The site on the vacuolar protein sorting-associated protein 28 homolog posed a problem of mixed chemistry. Its helices displayed aromatic and aliphatic side chains among acids and bases, so an antibody Fv had to cover greasy surface without stranding charges beside it. The structures and the effects on binding described here were all computed, not measured.

Target: MCKYKMDCPAALERIKEGRPITIKDDKMNISKSIADFVSLSITVMDKLRMDMHAVDQIYPDLKELYEIMSRLSILPSDFEGRDKVKCWIDKLDGMTASDVLSESESRQLVFDIESSYNAFDRVLHTSS

Starting Fv: VH: EVQLVESGGGLIQPGGSLRLSCVVSGFTVSKYYMSWIRQAPGKGLEWVSVILRMGDTFYADSVKGRFTISRDSSQNTLYLQMNSLRAEDTAVYYCARTYTPEAAWGQGTLVTVSS VL: DIQMTQSPSPLSASVGDRVTITCQASQDISSYFNWYQQKPGKAPKLLIHDATSLAAGVPSRFSGSGSGTDFTFTISSLQPEDIATYYCQQDKSASLTFGGGTKVEIK

This is the structural model for those sequences.
């Protein structure tokens, strides 16, 4: 297994090399990314519900959520759900890993993540 | 047809409790953000509480610790449990579907808190 | 909380007049902003959502503009049935907030 090629997911390797993904692979990758978005959104909210609101507990998940949304071509370029997550990433960029969100910040983040999910759900129903 | 029907308002003494109900039809209560919004006589609109689709709840500072929003999907009903009522809680209470272009409001139920 | 400041507070105008109501948010709310109409004894009715979009069934004489912190509601030609109190409202945060309302009356 070649480190520089095989360490990446197969779909990511095809995209990075500029080769078109087959129609079957595209549908499968889109479905996987949708499932990953939903699963990760729930994970972030559950962490906050369990009072896991230190920056190092939340920031990696927000970064991954943003990346998932960035590879979903069905989302418009000005998708509000992406913007909400980006605002939080920018805020946390100014903090240290051991810093914690206040109770009001944690509650607002739960609200913003579910609102991002709702906006995502609306796009899916409109594009069907 | 979307309908929201509030009930449970009435006259209560300070320190008392009431439970408001809002029976909805034409949509599933757990699929939308649902709010309670109140209006004191001759005054403007004041948000009270919201319950999100996944069940998280938020409250105005003026009611935190005294009011509890909840829902029952099997009865398609939204609730507001109001405890330790004060004179300033006197208002018409509206049940509303919020945070959506398809906003919808009930006709309201009057709560009067008076000696 | 996000404060919503509405003006003018009362407004008198004649039938056929262009009516303008403004609303200022205490912080940037993008387009998470709505206009409501409330007639006496009735529940509020959504007129404009997302700052500029007319709700279903709302007459085209109503319009909204703005984003960020400054928002404007316009009735292009006031009709007798438009006598009501108008509220601006932000829905960016979990703590919804309304403006103080603008009562529109006919001279």
């Amino acid at each position: 297994m070649c480190k520089y090629k095989m360490d990446c997911p197969a779909a990511l390797e095809r995209i990075k090399e500029g080769r078109p993904i087959t129609i079957k692979d595209d549908k499968m990758n889109i479905s996987k990314s949708i499932a990953d978005f939903v699963s990760l959104s729930i994970t972030v909210m559950d962490k906050l519900r369990m009072d896991m609101h230190a920056v190092d507990q939340i920031y990696p998940d927000l970064k991954e959520l943003y990346e998932i949304m960035s590879r979903l071509s069905i989302l418009p370029s000005d998708f509000e759900g992406r913007d909400k997550v980006k605002c939080w990433i920018d805020k946390l960029d100014g903090m240290t890993a051991s810093d914690v969100l206040s109770e009001s910040e944690s509650r607002q983040l739960v609200f913003d993540i579910e609102s991002s999910y709702n906006a995502f759900d609306r796009v899916l129903h409109t594009s069907s | 047809e979307v309908q929201l029907v509030e009930s449970g308002g009435g006259l209560i003494q300070p320190g008392g409790s009431l439970r408001l109900s809002c029976v909805v039809s034409g949509f599933t209560v757990s699929k939308y953000y649902m709010s309670w919004i109140r209006q004191a006589p001759g005054k403007g609109l004041e948000w009270v509480s919201v319950i999100l689709r996944m069940g998280d709840t938020f409250y105005a500072d003026s009611v935190k610790g005294r009011f509890t929003i909840s829902r029952d999907s099997s009865q398609n009903t939204l609730y507001l449990q109001m405890n330790s009522l004060r004179a300033e809680d006197t208002a018409v209470y509206y049940c509303a579907r919020t945070y959506t272009p398809e906003a919808a409001w009930g006709q309201g139920t009057l709560v009067t808190v008076s000696s | 909380d996000i404060q919503m400041t509405q003006s003018p507070s009362p407004l008198s105008a004649s039938v056929g007049d262009r009516v303008t109501i403004t609303c200022q948010a205490s912080q940037d709310i993008s387009s998470y902003f709505n206009w409501y109409q409330q007639k006496p004894g009735k529940a509020p009715k959504l007129l404009i959502h997302d700052a500029t979009s007319l709700a279903a069934g709302v007459p085209s004489r109503f319009s909204g503009s703005g984003s960020g912190t400054d928002f404007t509601f316009t009735i292009s030609s006031l009709q007798p049935e438009d006598i009501a109190t108008y509220y601006c409202q932000q829905d960016k945060s979990a703590s919804l907030t309304f403006g103080g309302g603008t009562k529109v009356e006919i001279k």

Numbering runs sequentially along each chain. Antibody residues are marked heavy or light, and unmarked residues belong to the target.

## Heavy Y33K/R53I

Heavy Y33, in CDR-H1, lay against F111, E114 and N118 and hydrogen-bonded to S115 and N118. Heavy R53, in CDR-H2, formed a salt bridge with D121 and hydrogen bonds to N118 and, through its backbone, E114. Heavy Y33K/R53I made predicted binding much weaker. The mutant could not be placed reliably, and neither mutation could be blamed alone.

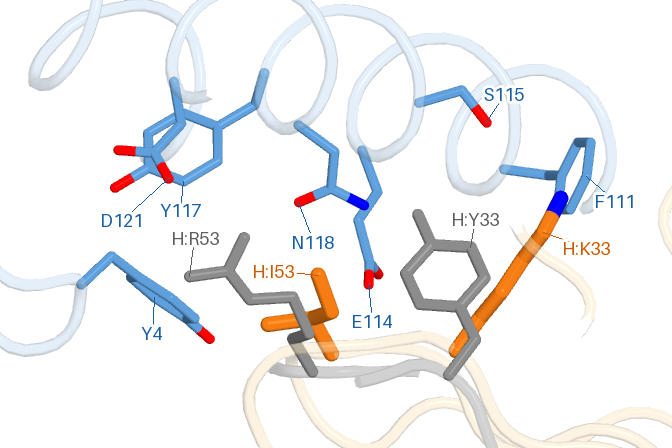
Heavy Y33K/R53I near F111, E114, N118 and D121, with old side chains gray, new ones orange and target residues blue. In every panel, a dashed line is a polar contact in that particular model; only those that persist from model to model count as bonds in the text.

## Heavy D56T/light K92Y

Heavy D56, in CDR-H2, paired with R49 and touched V110, but sat close to the like-charged E114. Light K92, in CDR-L3, only grazed Q108, F111 and D112. The predicted effect of heavy D56T/light K92Y on binding was negative. Threonine hydrogen-bonded to E114 and the tyrosine backbone to Q108, but the R49 salt bridge and heavy T57's backbone bond to R107 disappeared. Either mutation could have been responsible.

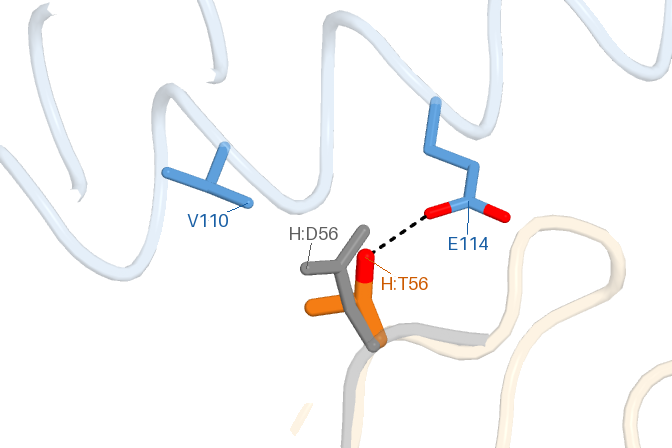
Heavy D56T beside V110 and E114, with the old binder laid onto the new pose.

## Heavy R53Y/M54Q

Heavy R53 held N118 and D121, while its neighbor heavy M54 nestled among M45, E114 and Y117. Our model suggested that heavy R53Y/M54Q severely hindered recognition of the target. No dependable pose emerged. Removing a salt bridge while making a hydrophobic contact polar probably cost too much.

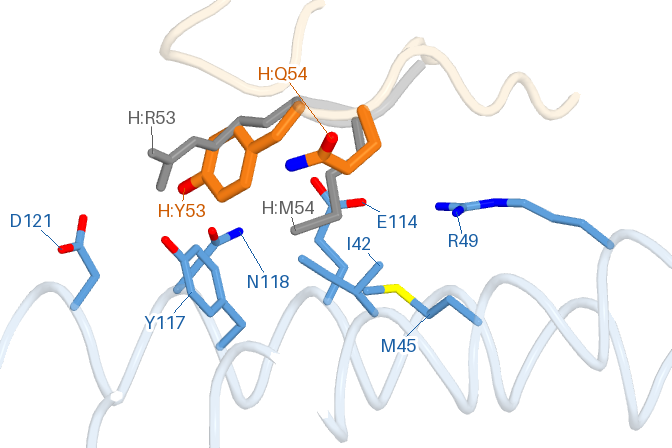
Heavy R53Y/M54Q near M45, Y117 and D121, with the mutant laid onto the earlier pose.

## Heavy D56N/light S93N

Heavy D56 bridged to R49, and light S93 in CDR-L3 merely brushed Q108 and F111. Heavy D56N/light S93N left predicted binding about the same, and was not kept. The heavy-chain asparagine retained V110 and hydrogen-bonded to E114, while the light-chain one leaned on Q108. Relief of the repulsion with E114 may have offset the lost salt bridge.

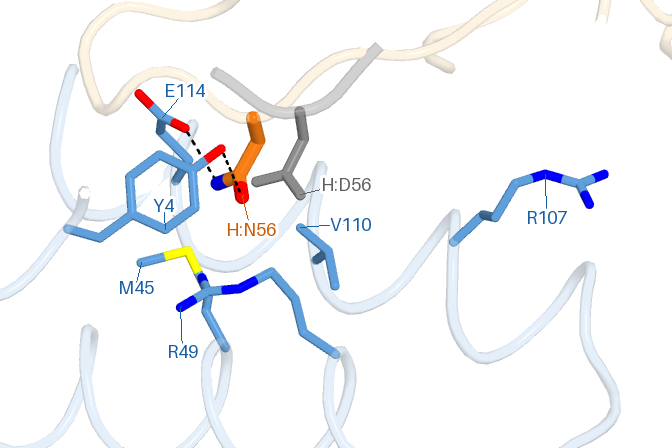
Heavy D56N among R49, V110 and E114.

## Heavy R53S/P101G

Heavy R53 reached D121, whereas heavy P101 in CDR-H3 had no consistent target contact. The computed effect of heavy R53S/P101G on binding was negative. Serine hydrogen-bonded to E114 and N118 but could not replace the salt bridge. Glycine gained no steady contact and may have loosened the loop.

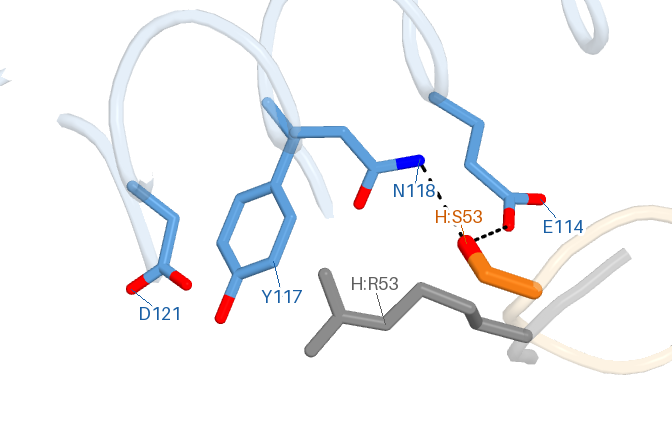
Heavy R53S near E114, N118 and D121.

## Heavy L52D/light Y32W

Heavy L52, in CDR-H2, rested on F111 and E114, and light Y32, in CDR-L1, on K84. Our model suggested that heavy L52D/light Y32W greatly hindered recognition. The pose became uncertain. A carboxylate between an aromatic ring and another acid seemed the likelier culprit, although the bulkier tryptophan could have contributed.

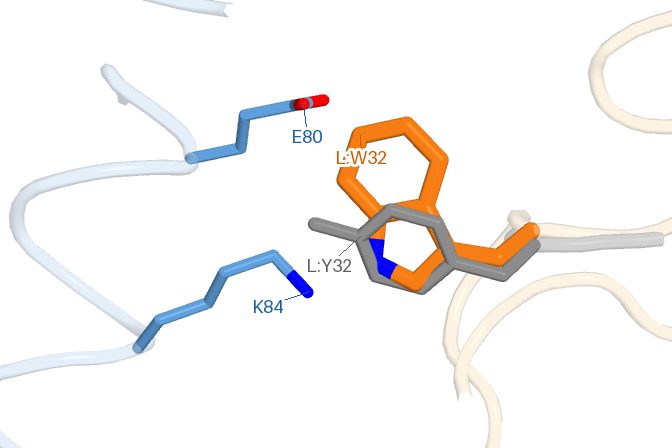
Light Y32W near E80 and K84, with the mutant laid onto the earlier pose.

## Heavy M54E

Heavy M54 sat against M45, E114 and Y117. Heavy M54E alone made predicted binding far weaker. No convincing pose remained, presumably because glutamate brought charge into a largely hydrophobic niche, right beside the acidic E114.

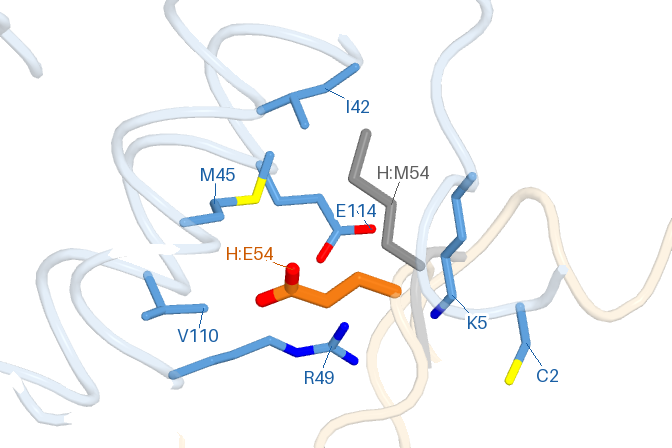
Heavy M54E near M45, R49 and E114.

## Light Y32F

The ring of light Y32 lay along K84. The predicted effect of light Y32F on binding was negative. Phenylalanine kept that packing, so the contacts did not explain the decline. Perhaps this charged edge of the site preferred a polar tip.

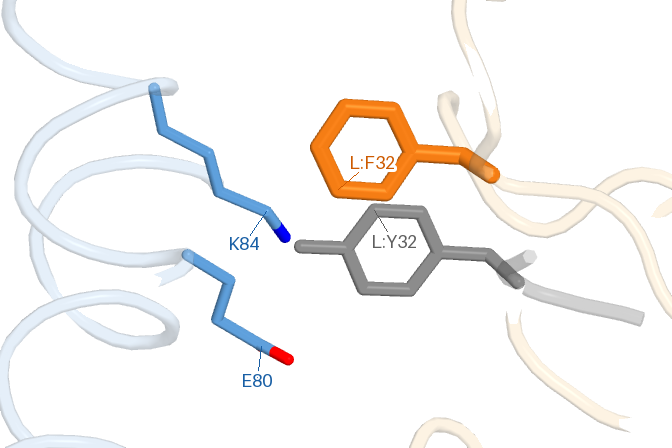
Light Y32F beside E80 and K84.

## Heavy M54F/D56W

Heavy M54 occupied the niche by M45 and Y117, with heavy D56 paired to R49 nearby. Our model suggested that heavy M54F/D56W did not appreciably affect recognition, and the starting Fv remained the running best. Phenylalanine extended to I42, and tryptophan covered M45, L48, R49 and V110. The added packing may only have compensated for the missing salt bridge.

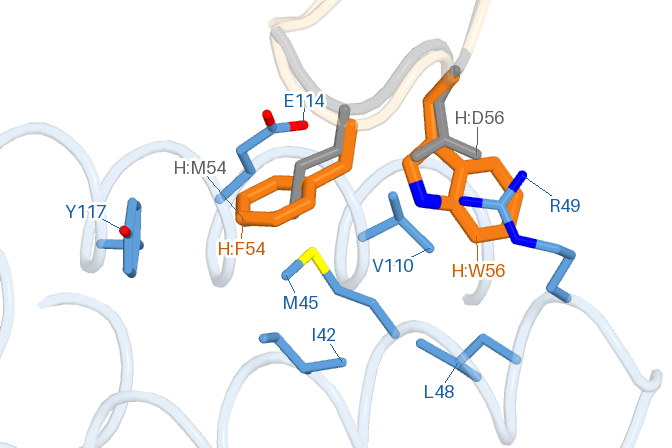
Heavy M54F/D56W against I42, M45, L48, R49 and Y117.

## Heavy R53L

Heavy R53 engaged both N118 and D121 with its side chain. Heavy R53L made predicted binding much weaker, leaving no trustworthy pose. Leucine could offer neither charge nor side-chain hydrogen bonds. This mutation stood alone, so it was the clearest sign that the position needed arginine's polar chemistry.

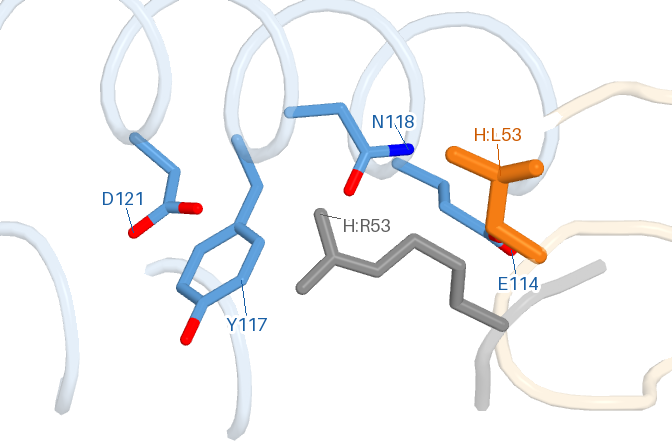
Heavy R53L facing N118 and D121.

## Light Y32E/S93T

Light Y32 packed against K84, and light S93 hardly reached Q108 or F111. The predicted effect of light Y32E/S93T on binding was positive, and this mutant became the running best. Glutamate formed a salt bridge with K84, and threonine settled against Q108. Charge pairing plausibly suited the lysine better than a ring did, though the two gains were not separated.

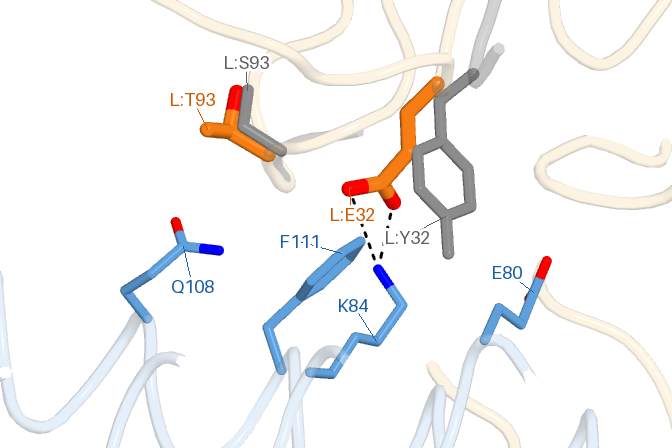
Light Y32E/S93T near E80, K84, Q108 and F111.

## Heavy F58L/Y99E

Heavy F58, in CDR-H2, contacted R107 and F111, and heavy Y99, in CDR-H3, also lay on F111. Our model suggested that heavy F58L/Y99E badly hindered recognition. The complex could not be modelled with confidence. Shrinking one partner of F111 and charging another probably disrupted its hydrophobic cover.

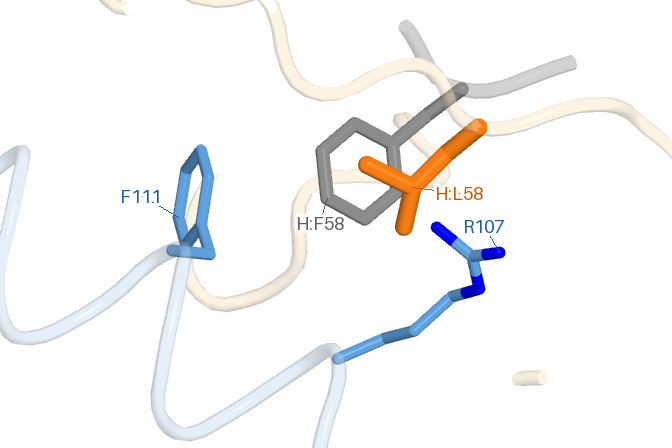
Heavy F58L beside R107 and F111.

## Heavy M54F/Y99I

Heavy M54 touched M45, E114 and Y117, and heavy Y99 touched F111. Heavy M54F/Y99I made predicted binding stronger and was carried forward. Phenylalanine added I42 and a backbone hydrogen bond to R49, while isoleucine packed against N118 instead of F111. Heavy R53 gained packing on E114 and Y117, although heavy F58 lost F111. A better-filled niche may have helped, but this pair could not apportion the credit.

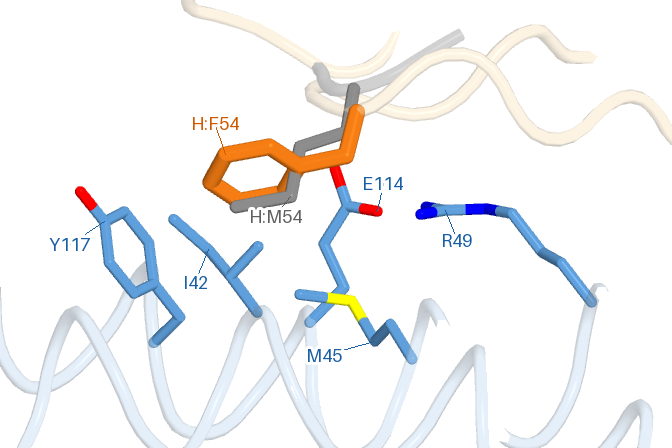
Heavy M54F among I42, M45, R49, E114 and Y117.

## Heavy F54R

Heavy F54 now lay among I42, M45, E114 and Y117. The computed effect of heavy F54R on binding was strongly negative. The pose shifted, and arginine found a salt bridge with D46 but lost Y117 and approached the like-charged R49. With glutamate's earlier result, this suggested that the niche disfavored either charge.

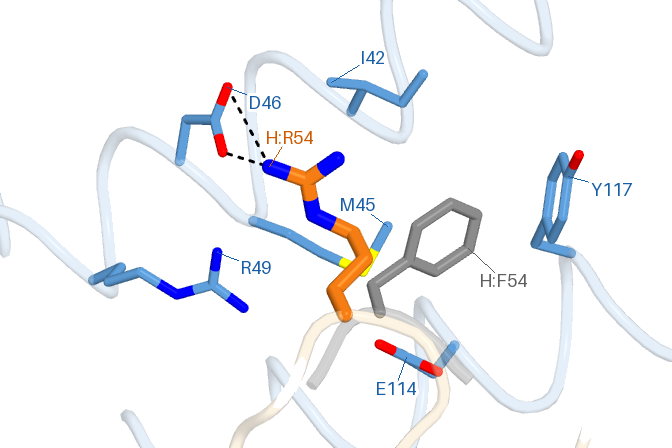
Heavy F54R near M45, D46, R49 and Y117.

## Heavy Y33S

Heavy Y33 still packed against F111 and E114 and hydrogen-bonded to S115 and N118. Our model suggested that heavy Y33S enhanced recognition, making it the running best. Serine scarcely touched E114, and heavy R53 lost some packing, but heavy I99 now reached F111. Removing the ring may have made room for that contact; the lost hydrogen bonds were evidently dispensable here.

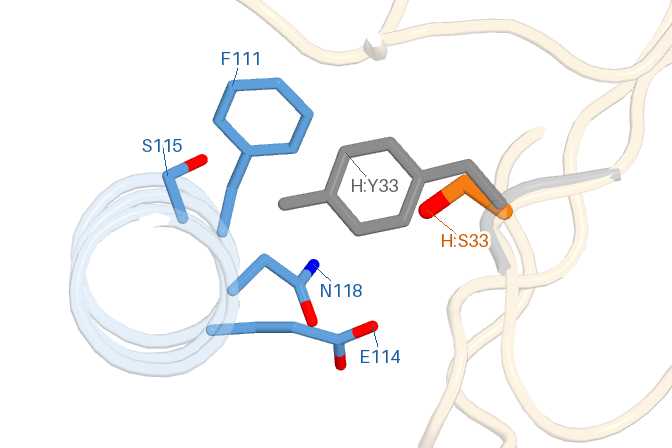
Heavy Y33S near F111, E114, S115 and N118.

## Heavy F54M

In the running best, heavy F54 contacted M45, E114 and Y117. The reversion heavy F54M made predicted binding weaker. Methionine kept the same partners, so the contacts gave no explanation, but a rigid ring may have filled the space better. This isolated a benefit of phenylalanine in this background.

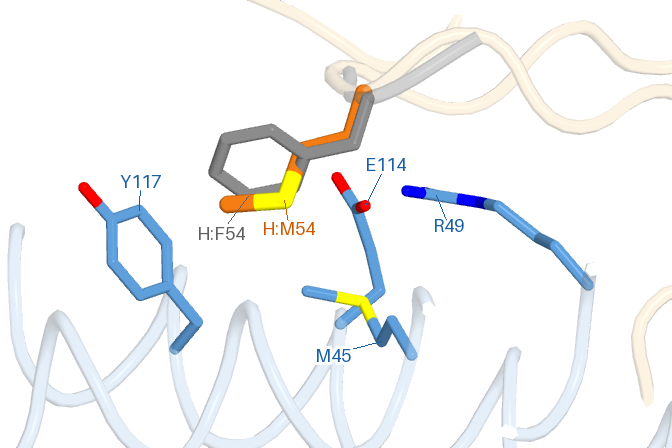
Heavy F54M among M45, E114 and Y117.

## What the target asked of a binder

The best design carried heavy Y33S/M54F/Y99I and light Y32E/S93T. It had a confidently modelled interface and was predicted to bind far better than the starting Fv.

Final Fv: VH: EVQLVESGGGLIQPGGSLRLSCVVSGFTVSKYSMSWIRQAPGKGLEWVSVILRFGDTFYADSVKGRFTISRDSSQNTLYLQMNSLRAEDTAVYYCARTITPEAAWGQGTLVTVSS VL: DIQMTQSPSPLSASVGDRVTITCQASQDISSEFNWYQQKPGKAPKLLIHDATSLAAGVPSRFSGSGSGTDFTFTISSLQPEDIATYYCQQDKTASLTFGGGTKVEIK

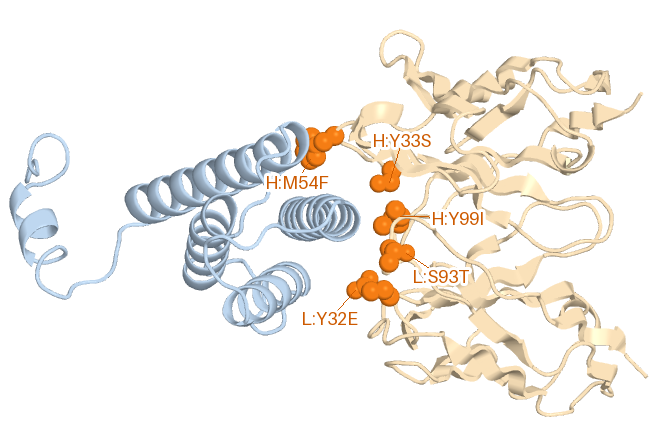
The final complex, with the target pale blue, the binder pale orange and the side chains changed from the start as orange spheres.

The predictions favored an interface built around CDR-H2, with arginine at heavy 53 for N118 and D121 and phenylalanine at heavy 54 against M45 and Y117. They favored nonpolar cover for F111, supplied by heavy L52, heavy I99 and light A94, with a small serine at heavy 33 and heavy F58 resting on R107. At the edges, the preferred design paired light E32 with K84 and heavy D56 with R49, although heavy 56 appeared more tolerant of change.

The clearest things to avoid were charge at heavy 54 and a hydrophobic replacement at heavy 53. Acids beside F111 also looked unfavorable, though they were tried only alongside other mutations.